Engineer: The target is the SH2 domain of human tyrosine-protein kinase FRK.

Target sequence: WFFGAIGRSDAEKQLLYSENKTGSFLIRESESQKGEFSLSVLDGAVVKHYRIKRLDEGGFFLTRRRIFSTLNEFVSHYTKTSDGLCVKLGKPC

Starting minibinder: SKYMKRKIRAGKIIKELKKIFRYEEEVKNLMREYKKESSPIKKEFIASQIDYLMGDVLKEKGYSSKRIKEILEVIFEEGYVDELVKVVLQ

The two are predicted to dock like this:
Amino acid sequence: WFFGAIGRSDAEKQLLYSENKTGSFLIRESESQKGEFSLSVLDGAVVKHYRIKRLDEGGFFLTRRRIFSTLNEFVSHYTKTSDGLCVKLGKPC
Amino acid sequence: SKYMKRKIRAGKIIKELKKIFRYEEEVKNLMREYKKESSPIKKEFIASQIDYLMGDVLKEKGYSSKRIKEILEVIFEEGYVDELVKVVLQ
């Protein structure tokens, strides 16, 4: 699911490829904030993008109510429950 | 006071962002979703989408990574999302 330093437009092209379904996702490097990541999720016909924030002491989160030690734990959580995310994460892109 | 200096800074940033996002319909659509949503948890996730998209637009407008970080921290970490949305959607 990690696509490295691809931009928003490329992430949308990858997710809108006809084999992907709602919940398909990828994680990519932020173009605007070095050391941060972005989550891109296919929700029907729309790709939604979220900034994955970091703590100085480590950790990854979309909201401060739920902080993960690793991106793997982040993905695992949102695959099991949407927990406020637009949809549950499904098959990686 | 520190409180007043932060409020003045946020006000200046919001005024600047109003000008930038006046014709940014994708951002404004997310802000309308944010305003309409009643669930605090879901509002946070919509705010995360707005945060991302604002950073993307500011980068396209030529803002430095440092300035983008500063703007987004003021709005999303210091609690000015509601005020920003109100001002941009006027």

Analyst: All structures and binding outcomes here are computed predictions, and none has been measured.

Engineer: The first round is p.Phe45Met, in binder helix 3. Phe45 nestles among target Tyr50, Leu62, Thr63, Tyr78, Asp83, Gly84 and Leu85. Is the substitution predicted to be beneficial?

Analyst: Yes, and it becomes the current lead. Met45 keeps only Leu62, Thr63, Tyr78 and Gly84, so a flexible hydrophobic chain may simply fit better than a rigid ring.

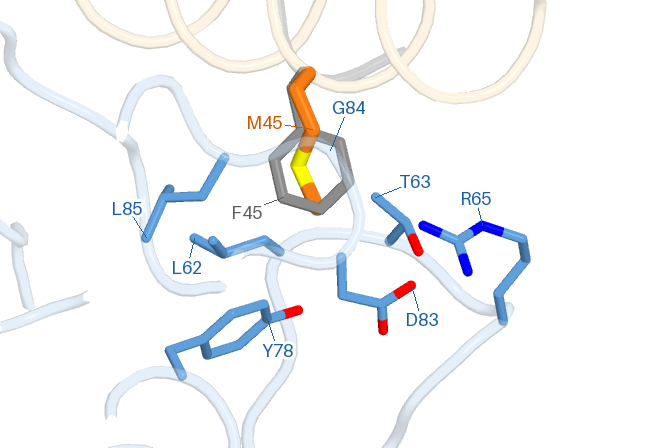
Binder p.Phe45Met near target Leu62, Thr63 and Tyr78, with the old side chain gray, the new one orange and target residues blue. The close-ups each come from a single predicted structure, whose polar contacts are dashed; the text counts only contacts that most of the models share.

Engineer: Next is p.Asp51Asn/p.Tyr52Ile. Asp51 forms salt bridges with target Arg51 and Lys53. Tyr52 hydrogen-bonds to target Arg28 and lies against Ser38, His49, Tyr50 and Arg51. Gain, loss or neutral?

Analyst: A predicted loss. Asn51 trades its salt bridges for a hydrogen bond to target Gln33, and Ile52 no longer reaches Arg28 or Ser38. Either change could be responsible.

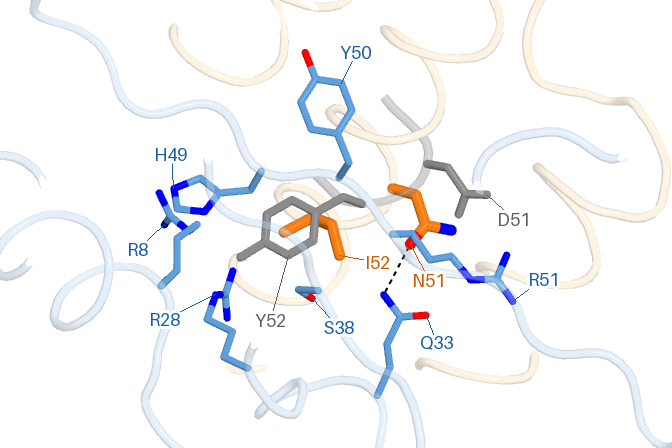
Binder p.Asp51Asn/p.Tyr52Ile with target Arg28, Gln33, Ser38 and Arg51.

Engineer: What about p.Tyr52Gln/p.Ile68Gln? This replaces the same tyrosine, plus a helix 4 residue that grazes target Ser32 and Gln33. Improvement or regression?

Analyst: A large predicted regression. No reliable binding arrangement emerges, so contacts cannot say which substitution matters.

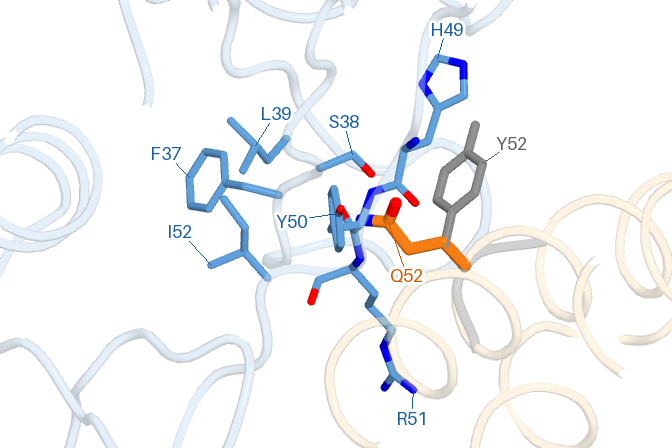
Binder p.Tyr52Gln, laid onto the earlier design's pose, near target Ser38, His49, Tyr50 and Arg51.

Engineer: Binder Gln49 rests against target Lys48 and Tyr50, hydrogen-bonding to the latter. Does p.Gln49Leu help?

Analyst: No, it is modelled as detrimental. Leucine keeps both neighbors but cannot make the hydrogen bond, and binder Tyr52 loses some packing. The polar amide probably helps seat this helix.

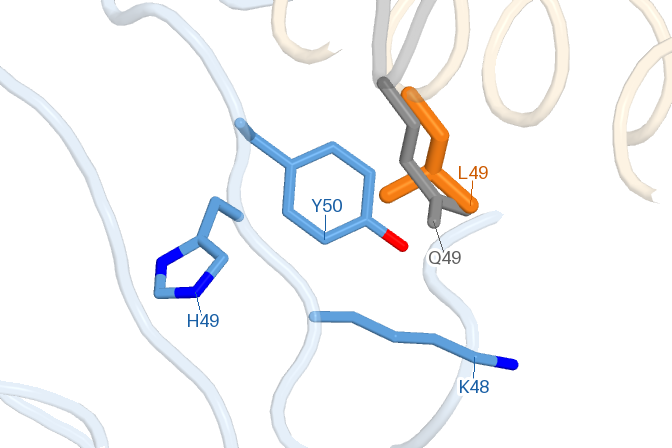
Binder p.Gln49Leu beside target Lys48, His49 and Tyr50.

Engineer: How would you label p.Ser48Tyr/p.Gly55Asp? In helix 3, Ser48 skims target Tyr50, Arg51 and Leu62, while Gly55 brushes Ser32.

Analyst: A large predicted loss. Tyr48 meets target Thr63 and Asp55 pairs with Arg51, but binder Met45 loses Tyr78 and Asp51 loses Lys53. Extra bulk at either small position may displace the helix.

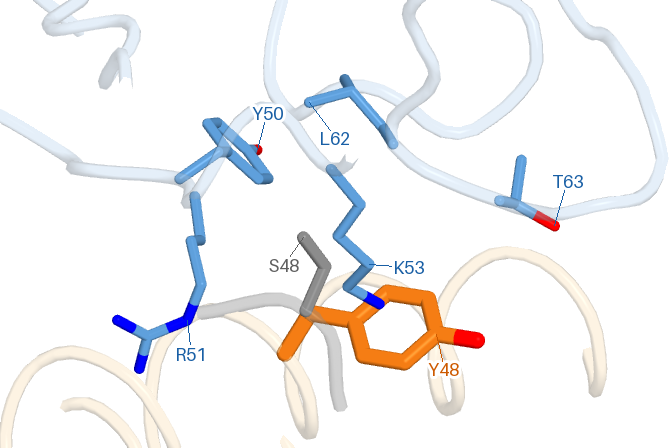
Binder p.Ser48Tyr near target Tyr50, Arg51, Leu62 and Thr63.

Engineer: Take p.Met45Asn/p.Ile68His. Met45 sits in the target's Leu62 and Tyr78 pocket, and Ile68 is at the edge by Ser32 and Gln33. How does it compare with the current lead?

Analyst: A large regression is predicted. Asn45 hydrogen-bonds to the backbone of target Asp83 and Gly84 but leaves Leu62, Thr63 and Tyr78. His68 hydrogen-bonds to Gln33. Lost hydrophobic packing is a plausible cause, though position 68 may contribute.

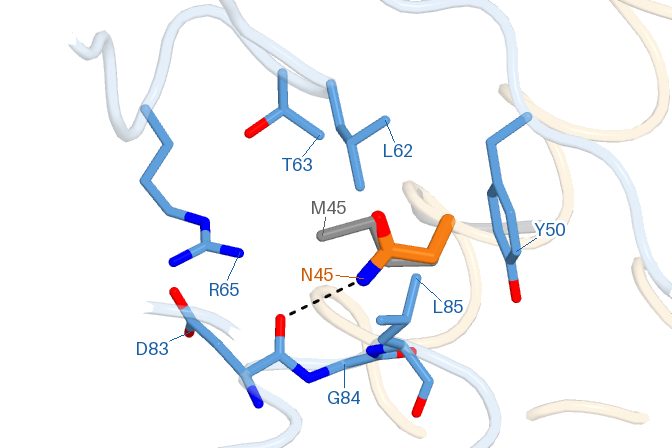
Binder p.Met45Asn near target Leu62, Thr63, Asp83 and Gly84.

Engineer: Glu26, in binder helix 2, forms a salt bridge with target Arg8. Is p.Glu26Val beneficial?

Analyst: No, the prediction is unfavorable. Valine makes no lasting contact with the target, which suggests the charge pair is useful.

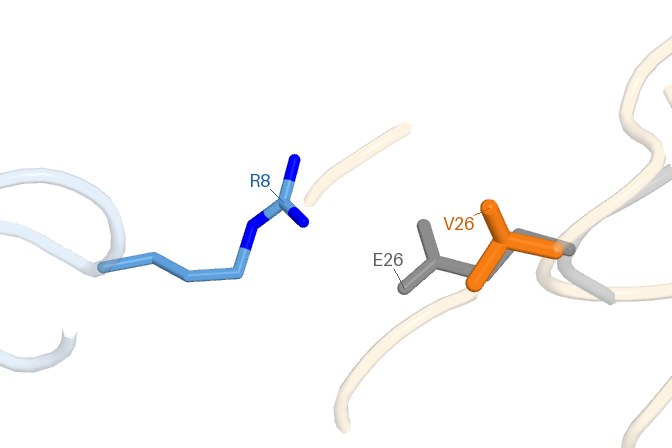
Binder p.Glu26Val with target Arg8.

Engineer: Leu72, in binder helix 4, only brushes target Arg51. Is p.Leu72Ile a gain, a loss or neutral?

Analyst: A computed loss. Isoleucine is just as peripheral, and binder Lys59 even gains a hydrogen bond to the backbone of target Glu31. The contacts don't explain this result.

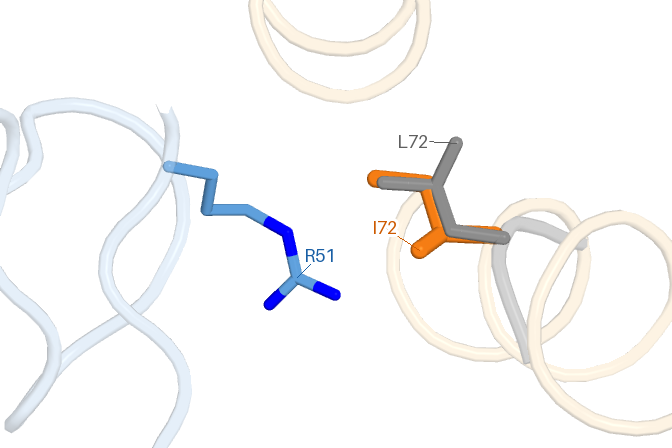
Binder p.Leu72Ile beside target Arg51.

Engineer: Further along that helix, Phe76 grazes target Lys53. Is p.Phe76Tyr an improvement or a regression?

Analyst: Neither; it is predicted to be on par, and the current lead stays. Tyr76 remains marginal, and binder Glu77 loses its Lys53 salt bridge without evident cost.

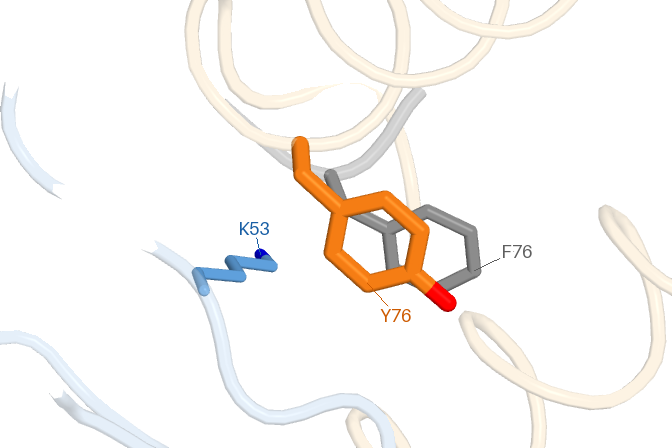
Binder p.Phe76Tyr beside target Lys53.

Engineer: Now p.Glu44Gln/p.Leu72Trp. Glu44, in helix 3, leans on target Thr63 and pairs with Arg65, while Leu72 is just within reach of Arg51. Does this help engagement?

Analyst: No, it is expected to be detrimental. Gln44 keeps Thr63 but loses the salt bridge. Trp72 settles against target Arg51, and binder Glu77 parts from Lys53. The missing charge may matter, but the substitutions cannot be separated.

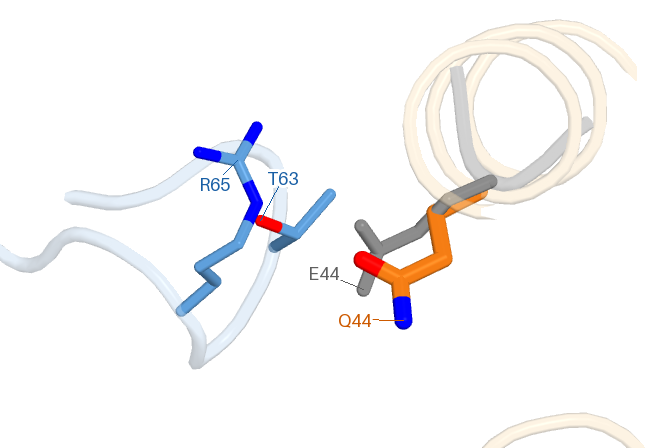
Binder p.Glu44Gln with target Thr63 and Arg65.

Engineer: Consider p.Asp51Glu/p.Tyr52Asp. Asp51 bridges target Arg51 and Lys53, and Tyr52 reaches across the strands to Arg28. Which label applies?

Analyst: A predicted gain, and this becomes the current lead. Asp52 forms salt bridges with target Arg8, Arg28 and Arg51 and hydrogen-bonds to Ser38. Glu51 keeps only Lys53, while binder Ser48 gains a backbone hydrogen bond with Arg51. A carboxylate likely suits this arginine cluster, much as phosphotyrosine suits SH2 domains, though this round changes both residues together.

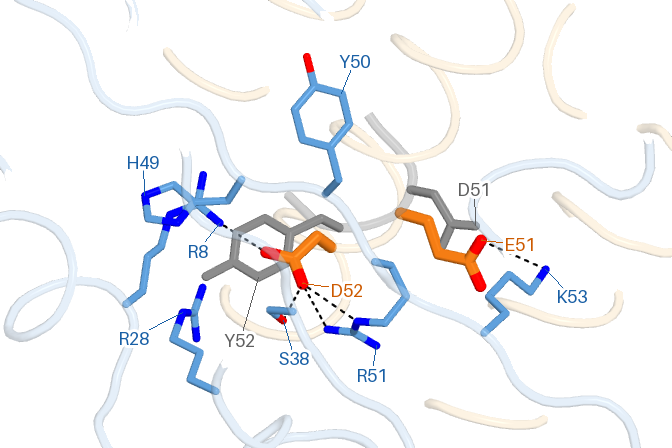
Binder p.Asp51Glu/p.Tyr52Asp with target Arg8, Arg28, Ser38, Arg51 and Lys53.

Engineer: Binder Lys59, in helix 3, lies against target Glu31 and Ser32. Is p.Lys59Gln a step forward or back?

Analyst: Neither, in the prediction, so Lys59 stays. Glutamine keeps both neighbors and adds a hydrogen bond to the Glu31 backbone. Positive charge seems dispensable here.

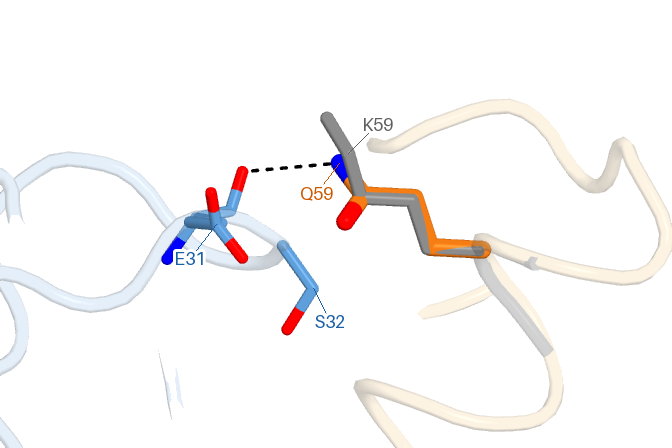
Binder p.Lys59Gln beside target Glu31 and Ser32.

Engineer: Is p.Asp52Tyr/p.Glu77Gln beneficial? Asp52 engages the target's arginine cluster, and Glu77, in helix 4, pairs with target Lys53 and Arg64.

Analyst: No, it is modelled as detrimental. Tyr52 packs broadly and hydrogen-bonds to Arg28, while Gln77 merely skims Arg64. Both positions give up salt bridges, so either could account for it.

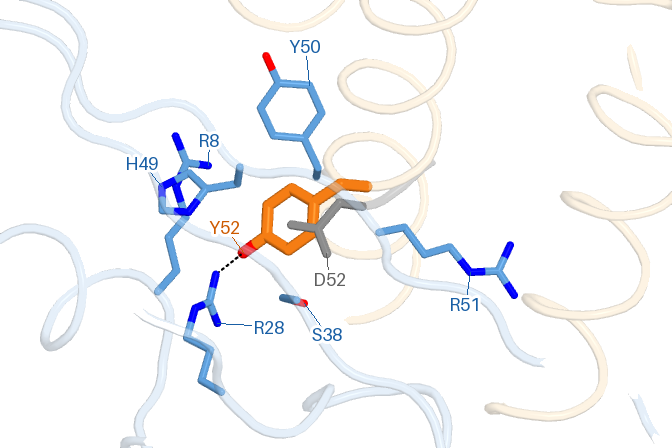
Binder p.Asp52Tyr with target Arg8, Arg28, Ser38 and Arg51.

Engineer: Ile41, early in binder helix 3, rests on target Arg65. How would you label p.Ile41Val?

Analyst: Predicted neutral, and it is not carried forward. Valine keeps that contact, so the extra carbon apparently adds little.

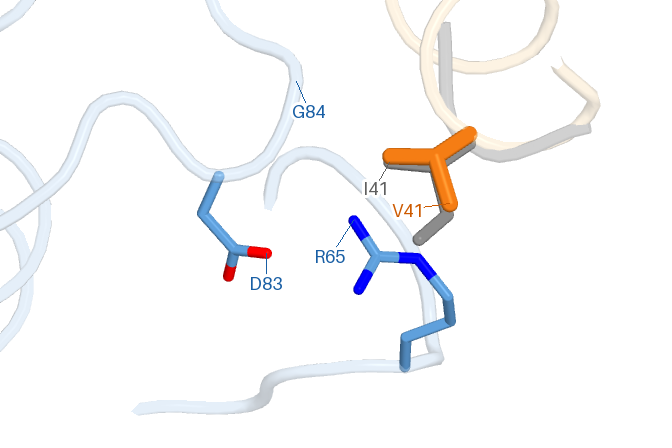
Binder p.Ile41Val near target Arg65, Asp83 and Gly84.

Engineer: And p.Ile41Val/p.Asp52Ser, changing both the residue on target Arg65 and the one among Arg8, Arg28 and Arg51? Improvement or regression?

Analyst: A predicted regression. Val41 still meets Arg65. Ser52 hydrogen-bonds to Arg8 but makes no salt bridges. Since p.Ile41Val alone is neutral, losing the carboxylate is the likely cause.

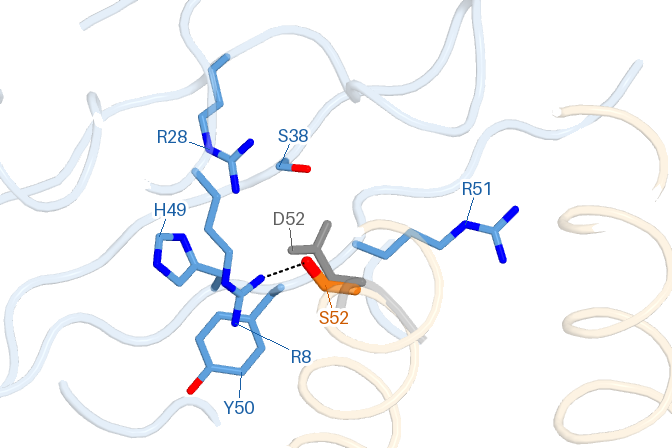
Binder p.Asp52Ser with target Arg8, Arg28, Ser38 and Arg51.

Engineer: Does p.Asp52Tyr alone help? It replaces the aspartate bound to those arginines and to target Ser38.

Analyst: No, it is computed to be detrimental. Tyrosine hydrogen-bonds to Arg28 and covers the strands, but the salt bridges at this position go, as does binder Ser48's backbone bond with target Arg51. With Glu51 unchanged, this isolates a predicted preference for aspartate over tyrosine, probably because of its charge.

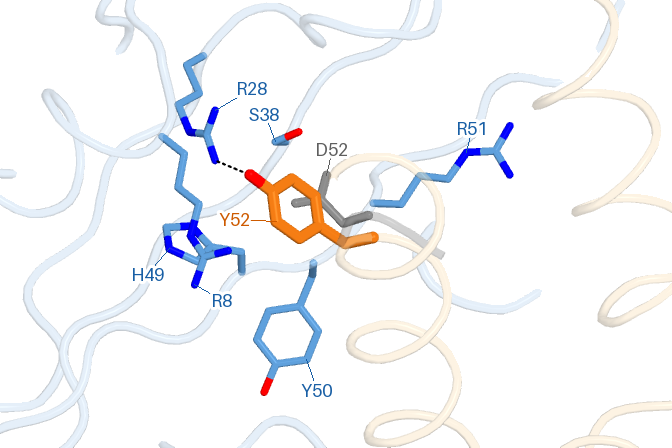
Binder p.Asp52Tyr with target Arg8, Arg28, His49, Tyr50 and Arg51.

Engineer: Which design is best overall?

Analyst: The one carrying p.Phe45Met/p.Asp51Glu/p.Tyr52Asp. It is predicted to bind far better than the start, with a confidently modelled interface.

Final sequence: SKYMKRKIRAGKIIKELKKIFRYEEEVKNLMREYKKESSPIKKEMIASQIEDLMGDVLKEKGYSSKRIKEILEVIFEEGYVDELVKVVLQ

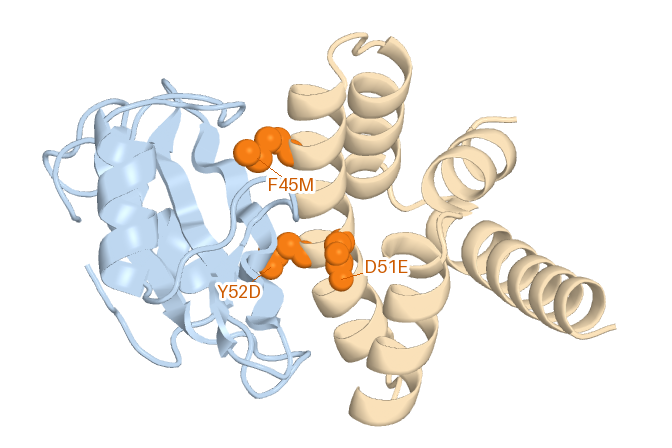
The final complex, with the target pale blue, the binder pale orange and the side chains that differ from the start as orange spheres.

Engineer: What does this target want from a binder?

Analyst: The predictions favor an interface carried by helix 3, with aspartate at binder position 52 facing target Arg8, Arg28 and Arg51, and methionine at 45 against Leu62, Thr63 and Tyr78. They prefer glutamine to leucine at 49, beside target Tyr50, and glutamate to valine at 26, by Arg8. Acidic residues at 44, 51 and 77 complement target Arg65, Lys53 and Arg64, though their individual value is not isolated. Binder positions 41, 59 and 76 tolerate the substitutions tried.

They disfavor an uncharged residue at 52 in this design, and isoleucine at 72. On evidence from paired substitutions only, they also caution against enlarging Ser48 or Gly55 and against polar replacements for Met45 or Ile68.